Q: Which surface does this 83-residue minibinder cover on its target, a CENP-V/GFA domain-containing protein from Bdelloidea?

Target: MNSITGECLCGQITVSLTKEAFEATDKTLVCRCKNCRQSSGSLGSINIIVPESAVKITGQPKLYRDSNTTSGAPLQRAFCGNCGSPIYSASPNMPGIQAVKLGLFDKIPKPSAEQFCKARPSWDKPIADAHQFDTVPPKQS

Starting binder: DKLEKLLDILLEALEKKYSDKTAQNLLKKNNGISDKVAKDFWKDFLDNVEDDLKNGFDGKSDKEKRFIVFEAVLYMAILELSQ

Folding the sequences together gives this model.
């Protein structure tokens, strides 16, 4: 078995990742920002950052161009037009890379990081041993 | 794939000490992105490798340099793609 497959709620869209990409847990993270809560209908999004070459999608997701992101950068959010399931996000600033929504899969690797932790509800606990970023990973300056 | 090409370009630009304009043009040409995206990407990338450049980047092995470049791209992806 060289791939791991997830599917949207209605099954019309499938996403397959190479086993190597799925097992690269240092690329798995949670975002707590409001846009991620809105797009997922939950307490955030859980994503794996993967090369496009490691991703095979069947079916035809719809795209939403989100221009009101927390960072201000435009983000293309792919979702199932029938059931609403989020599939992936992509950005022109990160060519060749996608954030695949891990809720589509039966197994979810433990995230290595959380971002926008300032937006985590006070009653929700940090993920154990994950790096915690108040907004984004620190820059030099 | 596009990611591997991206990493190759960034590593070359750091090793050869390309000007901002030269690096941006290579990103545009080889990744099919606009001038603005190439400029923004290059600026953000440099911000993420600044300490490594000051702390002996030129003396590191090829594997270590590629890991530094990859790690910087990973940090950029965290904000841009996960929101």
């Amino acid at each position: 078995m060289n791939s791991i497959t997830g599917e949207c709620l209605c099954g019309q869209i499938t996403v397959s990742l190479t086993k190597e990409a799925f097992e690269a847990t240092d690329k798995t993270l949670v975002c707590r920002c409001k846009n991620c809560r809105q797009s997922s209908g939950s307490l955030g999004s859980i994503n794996i950052i993967v090369p496009e070459s490691a991703v095979k999608i069947t079916g035809q997701p719809k795209l939403y161009r989100d221009s009101n992101t927390t960072s201000g950068a435009p983000l293309q959010r792919a979702f199932c037009g029938n059931c609403g399931s989020p599939i992936y996000s992509a950005s022109p600033n990160m060519p060749g890379i996608q954030a695949v929504k891990l809720g589509l899969f039966d197994k979810i690797p433990k995230p290595s990081a959380e971002q926008f932790c300032k937006a985590r509800p006070s009653w929700d606990k940090p993920i154990a041993d994950a790096h915690q970023f108040d907004t984004v990973p620190p820059k030099q300056s | 794939d596009k990611l591997e090409k991206l990493l190759d370009i960034l590593l070359e630009a750091l090793e050869k000490k390309y000007s901002d304009k030269t690096a941006q043009n290579l990103l545009k040409k080889n990744n099919g992105i606009s001038d603005k995206v190439a400029k923004d990407f290059w600026k953000d990338f440099l911000d993420n490798v600044e300490d490594d450049l000051k702390n002996g980047f030129d003396g590191k092995s090829d594997k270590e340099k590629r890991f530094i470049v990859f790690e910087a791209v990973l940090y950029m992806a965290i904000l841009e793609l996960s929101q």

A: It covers several strands and their neighbouring loops, notably target residues 69–71, 89–98 and 136–139, mostly with its fourth helix and tail. All structures and binding outcomes here are computed, and none has been checked by experiment.

Q: Each mutant is built on the best design so far and compared with it. How would you categorise phenylalanine in place of the binder's Leu6?

A: As affinity-reducing, by prediction. Leu6, in the first helix, only grazes target Pro95. The mutant has no reliable placement on the target, perhaps because the ring needs more room.

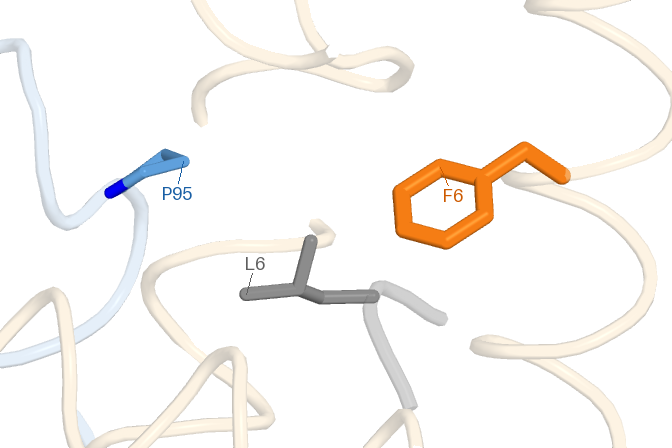
Phenylalanine in place of Leu6, overlaid on the earlier pose near target Pro95, with the old side chain gray, the new orange and the target blue. These views use one predicted model apiece and draw its polar contacts as dashes; the text counts only contacts that most of the models share.

Q: With asparagine in place of Val37 and glutamate in place of Gln83, does binding go down?

A: Yes, predicted binding falls steeply. Val37, in the third helix, rests against target Asn93, while the terminal Gln83 hydrogen-bonds to target Thr70, Ser71 and Arg77. No dependable pose emerges. Glutamate lacks glutamine's side-chain hydrogen-bond donor, which may matter, but either swap could be responsible.

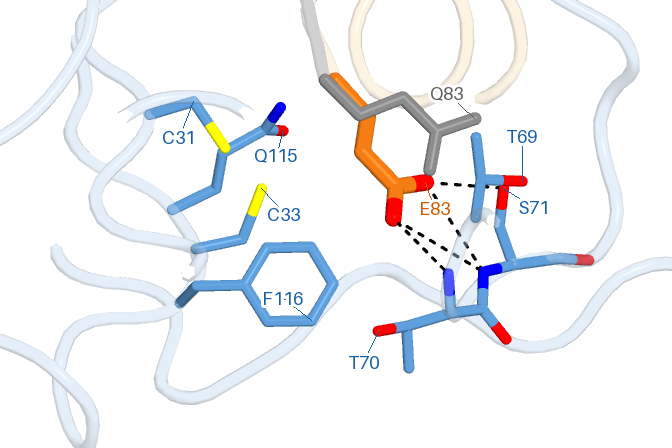
Glutamate in place of Gln83, with target Thr69, Thr70 and Ser71.

Q: True or false: valine in place of both Leu3 and Ala77 loosens binding.

A: True, and greatly, in the model. Leu3 sits against target Pro51 and Ile97; Ala77, in the fourth helix, skims target Ile49 and Met94. The new contacts are uncertain. Valine may be too short at one site or too bulky at the other, and it is less suited to helices.

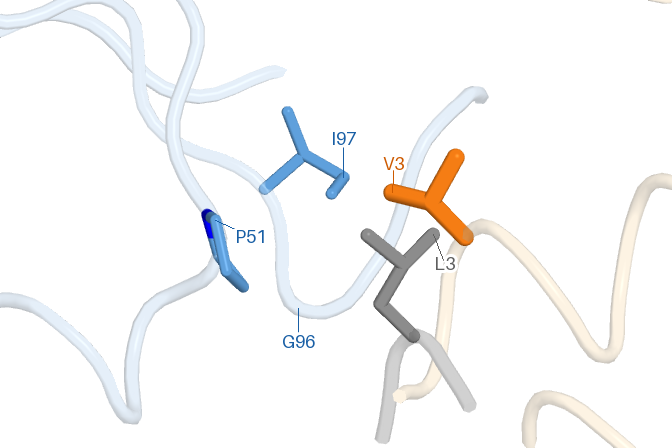
Valine in place of Leu3, with target Pro51, Gly96 and Ile97.

Q: Does aspartate in place of Glu50 raise binding?

A: No, it lowers predicted binding. Glu50, in the third helix, has no lasting target contact, and the mutant cannot be placed reliably, so contacts offer no explanation.

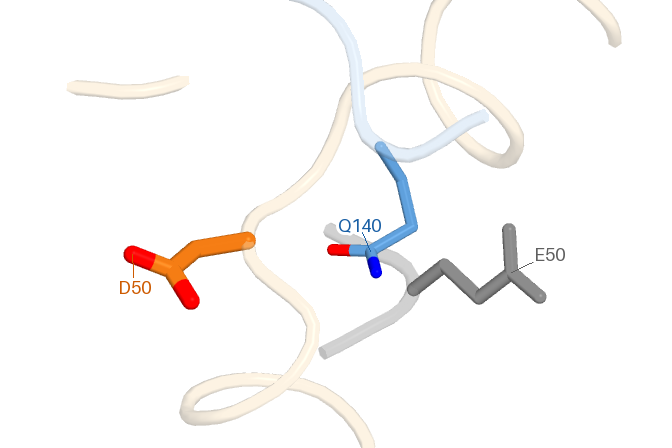
Aspartate in place of Glu50, overlaid on the earlier pose near target Gln140.

Q: Categorise that same swap together with tyrosine in place of Phe70.

A: Predicted to reduce affinity. Phe70, in the fourth helix, also lacks a steady partner, and the pose is again uncertain. Tyrosine's own effect cannot be separated out. The starting binder remains the best design so far.

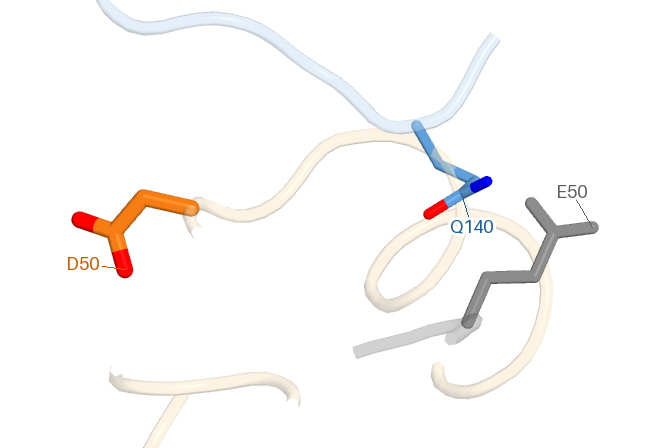
Aspartate in place of Glu50 in the double mutant, overlaid on the earlier pose near target Gln140.

Q: Does binding drop with arginine in place of Lys2 and phenylalanine in place of Asn31?

A: No, it is predicted to rise, and both swaps carry forward. The old residues only brush the target. Arg2 forms a salt bridge with target Glu52, and both it and Phe31, in the second helix, lie against target Pro95. Covering that nonpolar ring may help, though contacts also shift elsewhere: binder Phe70, for example, now meets target Pro51.

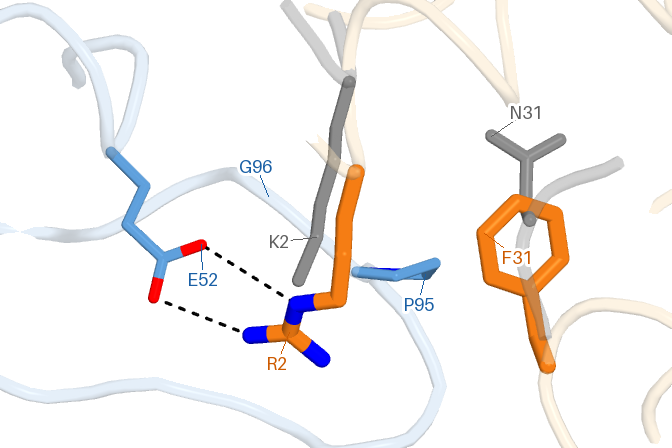
Arginine in place of Lys2 and phenylalanine in place of Asn31, with target Glu52, Pro95 and Gly96.

Q: True or false: phenylalanine in place of Ile33 weakens binding.

A: False; modelled binding is much tighter, and the swap is kept. Ile33, in a loop, hardly reaches target Pro92 and Asn93, whereas Phe33 settles against target Asn93 and Pro95. Aromatic rings often pair well with proline, a plausible reason for the gain.

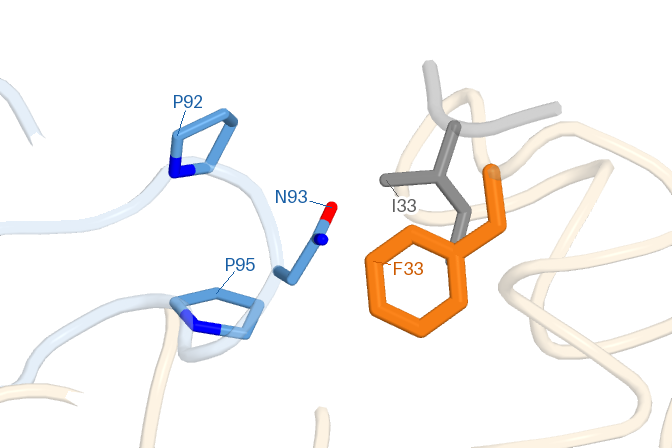
Phenylalanine in place of Ile33, with target Pro92, Asn93 and Pro95.

Q: Say whether leucine in place of Arg2, with asparagine in place of Leu81, raises binding.

A: It doesn't; predicted binding drops sharply. Leu81, ending the fourth helix, nestles among target Ala90, Ser91, Ile97 and Gln98. No trustworthy pose remains. Polar asparagine probably suits that pocket poorly, though Arg2's charge is lost too.

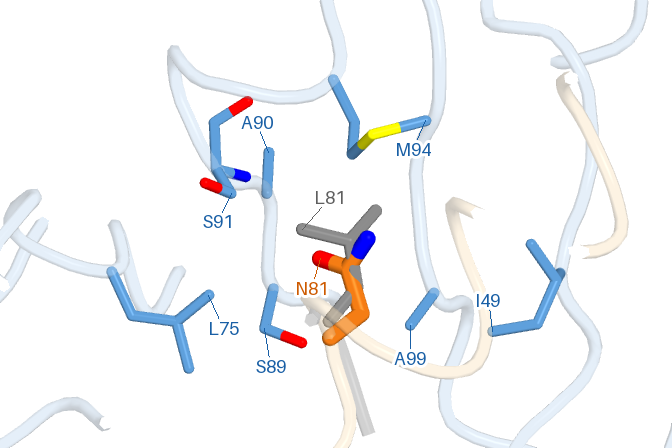
Asparagine in place of Leu81, with target Ser89, Ala90, Ser91 and Met94.

Q: Which category fits methionine in place of Phe70 plus glutamine in place of Leu81?

A: Affinity-reducing, as computed. Met70 loses the ring's contact with target Pro51, and Gln81 exchanges leucine's pocket contacts for target Ala99. Either loss of nonpolar packing could account for it.

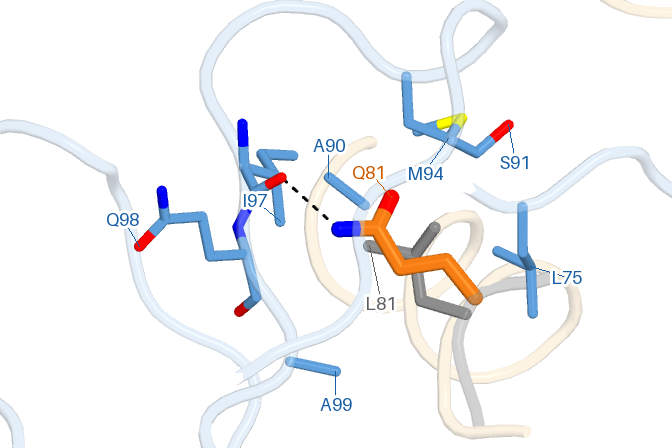
Glutamine in place of Leu81, with target Ala90, Ile97 and Ala99.

Q: Does binding fall with lysine back in place of Arg2?

A: No, it stays about level in the prediction, and Arg2 is retained. Lysine still touches target Pro95 but loses the salt bridge to target Glu52. That bridge thus seems dispensable, suggesting that Phe31 supplies most of their earlier joint gain.

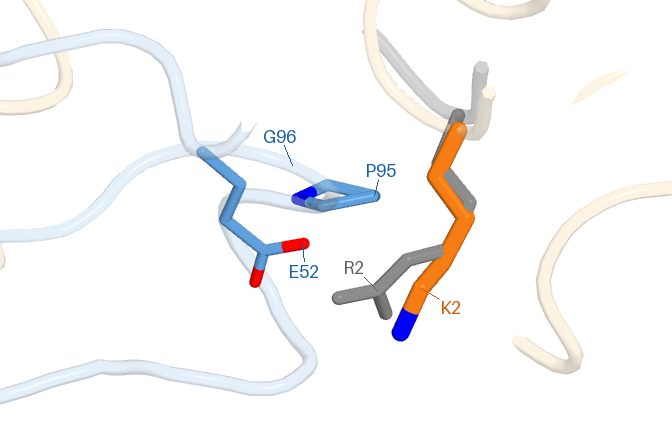
Lysine in place of Arg2, with target Glu52, Pro95 and Gly96.

Q: True or false: with tyrosine in place of both Glu80 and Gln83, the mutant binds less tightly.

A: True, as modelled. Tyr80, in the fourth helix, keeps target Met94 and adds Asn93. Tyr83 reaches target Cys31, Phe116 and Val136, but gives up the hydrogen bond to target Arg77 and some bonding to Ser71. Extra packing may not repay those polar contacts.

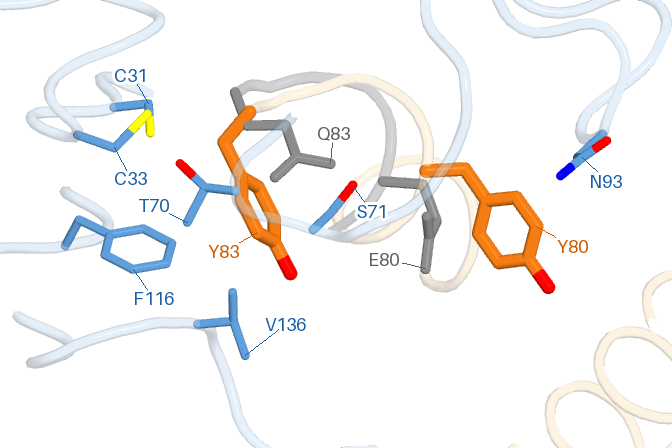
Tyrosine in place of Glu80 and Gln83, with target Ser71, Asn93, Phe116 and Val136.

Q: Do asparagine in place of Met76 and leucine in place of Ser82 raise binding?

A: No, they are expected to lower it. In the tail, Leu82 presses against target Leu29, Cys31, Asn47, Ile49 and Gln115, which serine only skims. Asn76, however, largely loses methionine's contact with target Met94. That loss, or crowding by leucine, may be the cost.

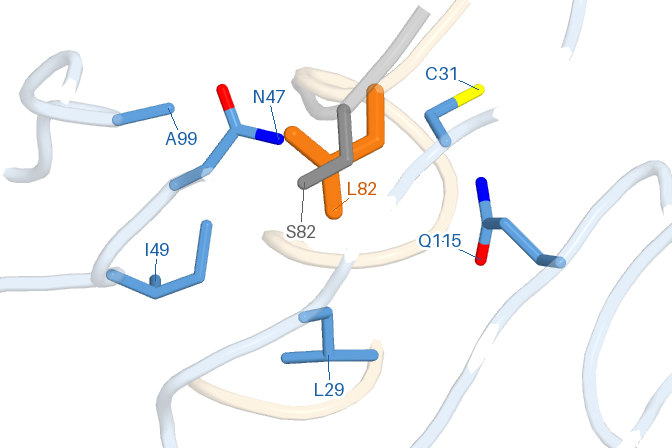
Leucine in place of Ser82, with target Leu29, Asn47, Ile49 and Gln115.

Q: Categorise tyrosine in place of Leu74 with serine in place of Leu81.

A: Affinity-reducing in the model. Tyr74, in the fourth helix, stays on target Lys27 and trades Ile97 for Ile49. Ser81 makes a backbone hydrogen bond to target Ser89 but loses leucine's packing, probably leaving the pocket underfilled. Either swap may contribute.

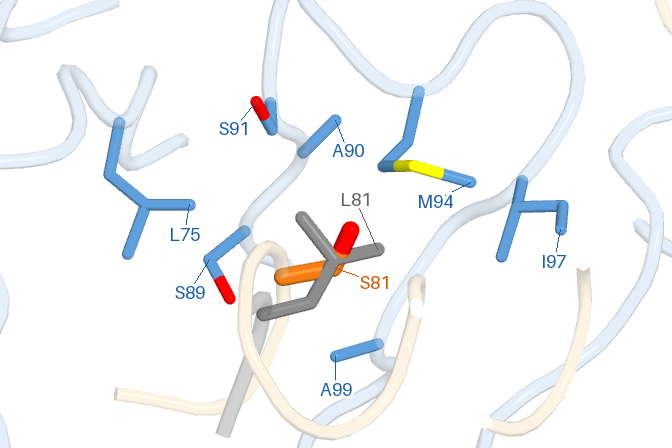
Serine in place of Leu81, with target Ser89, Ala90 and Ile97.

Q: Does binding go down with just tyrosine in place of Leu81?

A: Yes, a long way, by prediction. Tyrosine keeps leucine's partners, adds others including target Ile49 and Leu75, and hydrogen-bonds to the target backbone at Ser91 and Ile97. These contacts don't explain the drop; the large, polar-tipped ring may strain the pocket.

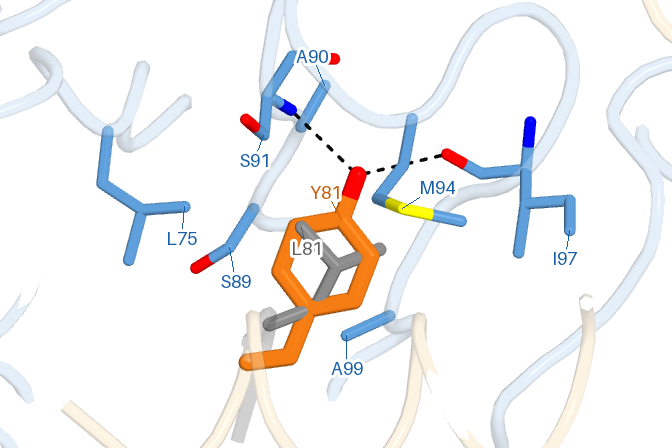
Tyrosine in place of Leu81, with target Leu75, Ser91 and Ile97.

Q: True or false: phenylalanine in place of Leu3, with glycine in place of Phe31, weakens binding.

A: True; computed binding is far weaker. Leu3 fits against target Pro51, Gly96 and Ile97, and Phe31 covers target Pro95. The mutant's pose is unresolved. Phe3 may crowd its site, while glycine removes a ring and may loosen the second helix.

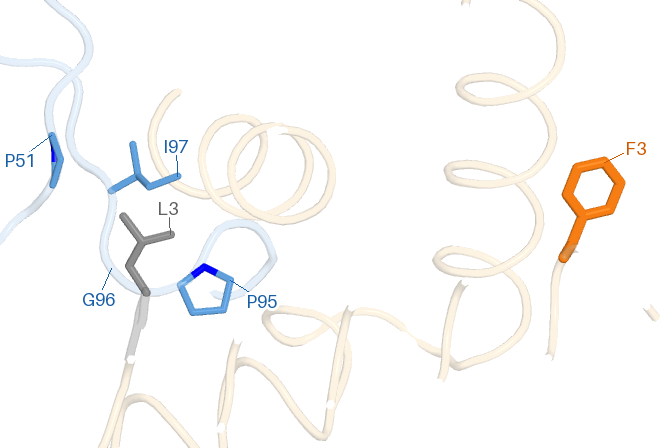
Phenylalanine in place of Leu3, overlaid on the earlier pose near target Pro51, Gly96 and Ile97.

Q: Say whether arginine in place of Phe70, with lysine in place of Leu79, raises binding.

A: It does in the prediction, and both swaps are kept. Arg70 mostly withdraws from target Pro51. Lys79 lies against target Val136, whereas leucine only grazes target Gln115, and binder Asn48 gains contact with target Lys139. A closer fit to the target's tail may help, but neither swap is tested alone.

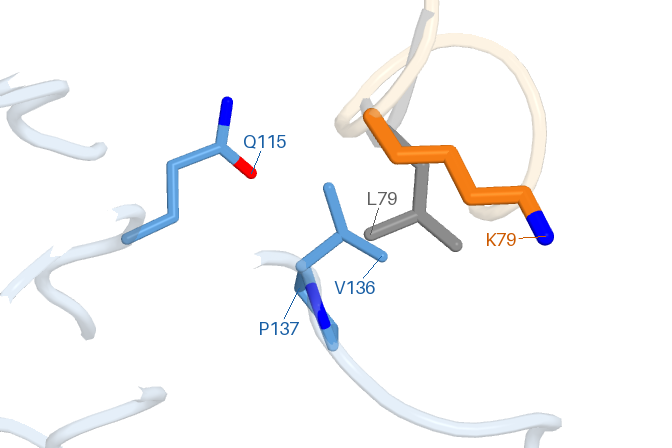
Lysine in place of Leu79, with target Gln115, Val136 and Pro137.

Q: How would you class glutamine in place of Asp47 plus lysine in place of Leu74?

A: As lowering predicted affinity. Gln47, in the third helix, loses target Lys139. Lys74 gains a salt bridge to target Asp26 but leaves Ile97, and binder Glu71 loses its bridge to target Lys27. The new charge pair apparently cannot offset the losses.

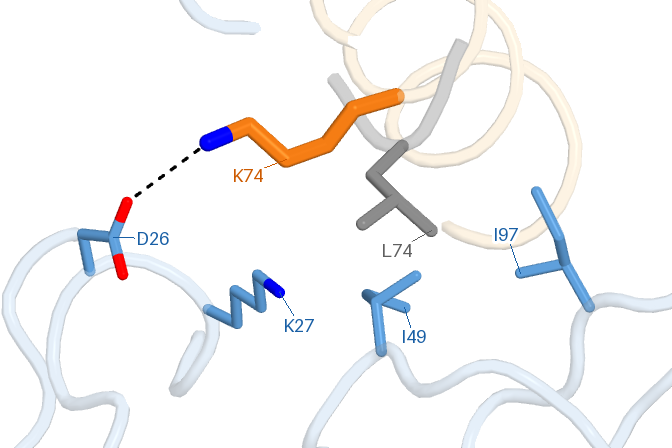
Lysine in place of Leu74, with target Asp26, Lys27 and Ile97.

Q: Does binding decline with methionine in place of Leu74?

A: No, modelled binding is roughly level, so leucine stays. Methionine keeps target Lys27 and Ile97 and adds Ile49, Val50 and Pro51. Either nonpolar chain seems sufficient here.

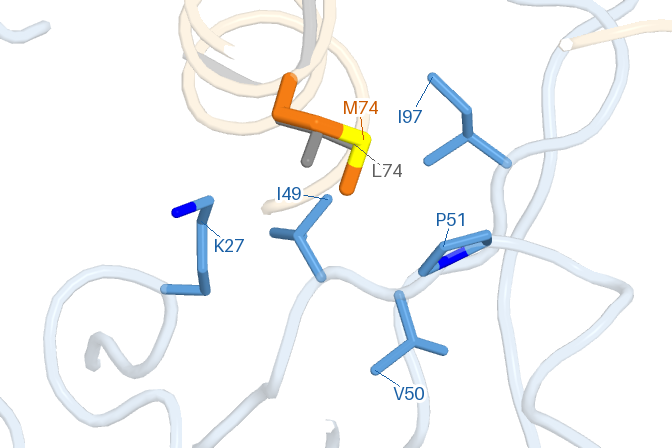
Methionine in place of Leu74, with target Lys27, Ile49, Pro51 and Ile97.

Q: True or false: serine in place of Phe33, with tyrosine in place of Leu74, loosens binding.

A: True, by a wide predicted margin. Ser33 loses hold of target Asn93 and Pro95, while Tyr74 keeps leucine's partners. The missing Phe33 ring is the likelier cause, given its earlier benefit, though tyrosine may contribute.

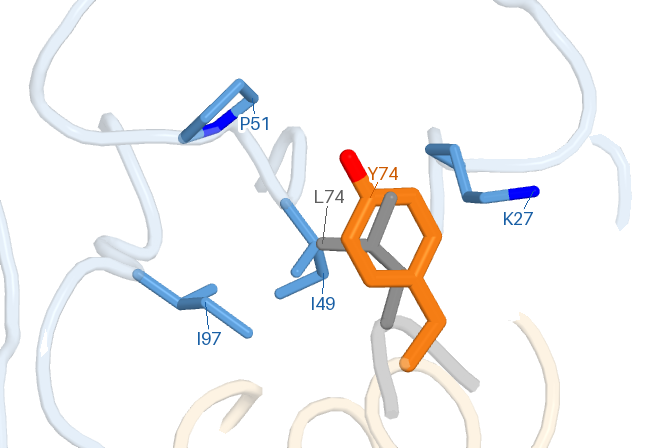
Tyrosine in place of Leu74, with target Lys27, Ile49 and Ile97.

Q: Which design ranks best overall?

A: The one carrying Arg2, Phe31, Phe33, Arg70 and Lys79. It has a confidently modelled interface and is predicted to bind far better than the start.

Its sequence: DRLEKLLDILLEALEKKYSDKTAQNLLKKNFGFSDKVAKDFWKDFLDNVEDDLKNGFDGKSDKEKRFIVREAVLYMAIKELSQ

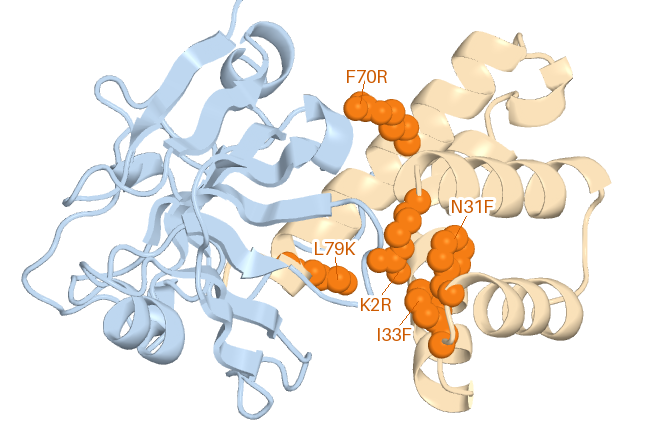
The final complex, with the target pale blue, the binder pale orange and side chains that differ from the start as orange spheres.

Q: What does this target want from a binder?

A: The predictions favor aromatic cover for the target loop from Asn93 to Pro95, clearly from binder position 33 and probably from 31. They favor leucine at 81, in the pocket by target Ala90 and Ile97, and leucine or methionine at 74. On evidence from paired swaps only, they also favor Leu3 near target Pro51, a hydrogen-bonding Gln83 near target Ser71, and Arg70 together with Lys79. Position 2 accepts arginine or lysine.

They disfavor tyrosine at 81, probably smaller polar residues there too, as well as phenylalanine at 6 and aspartate at 50. Added contacts or salt bridges do not by themselves mean better predicted binding; the side chain's size and chemistry must suit the site.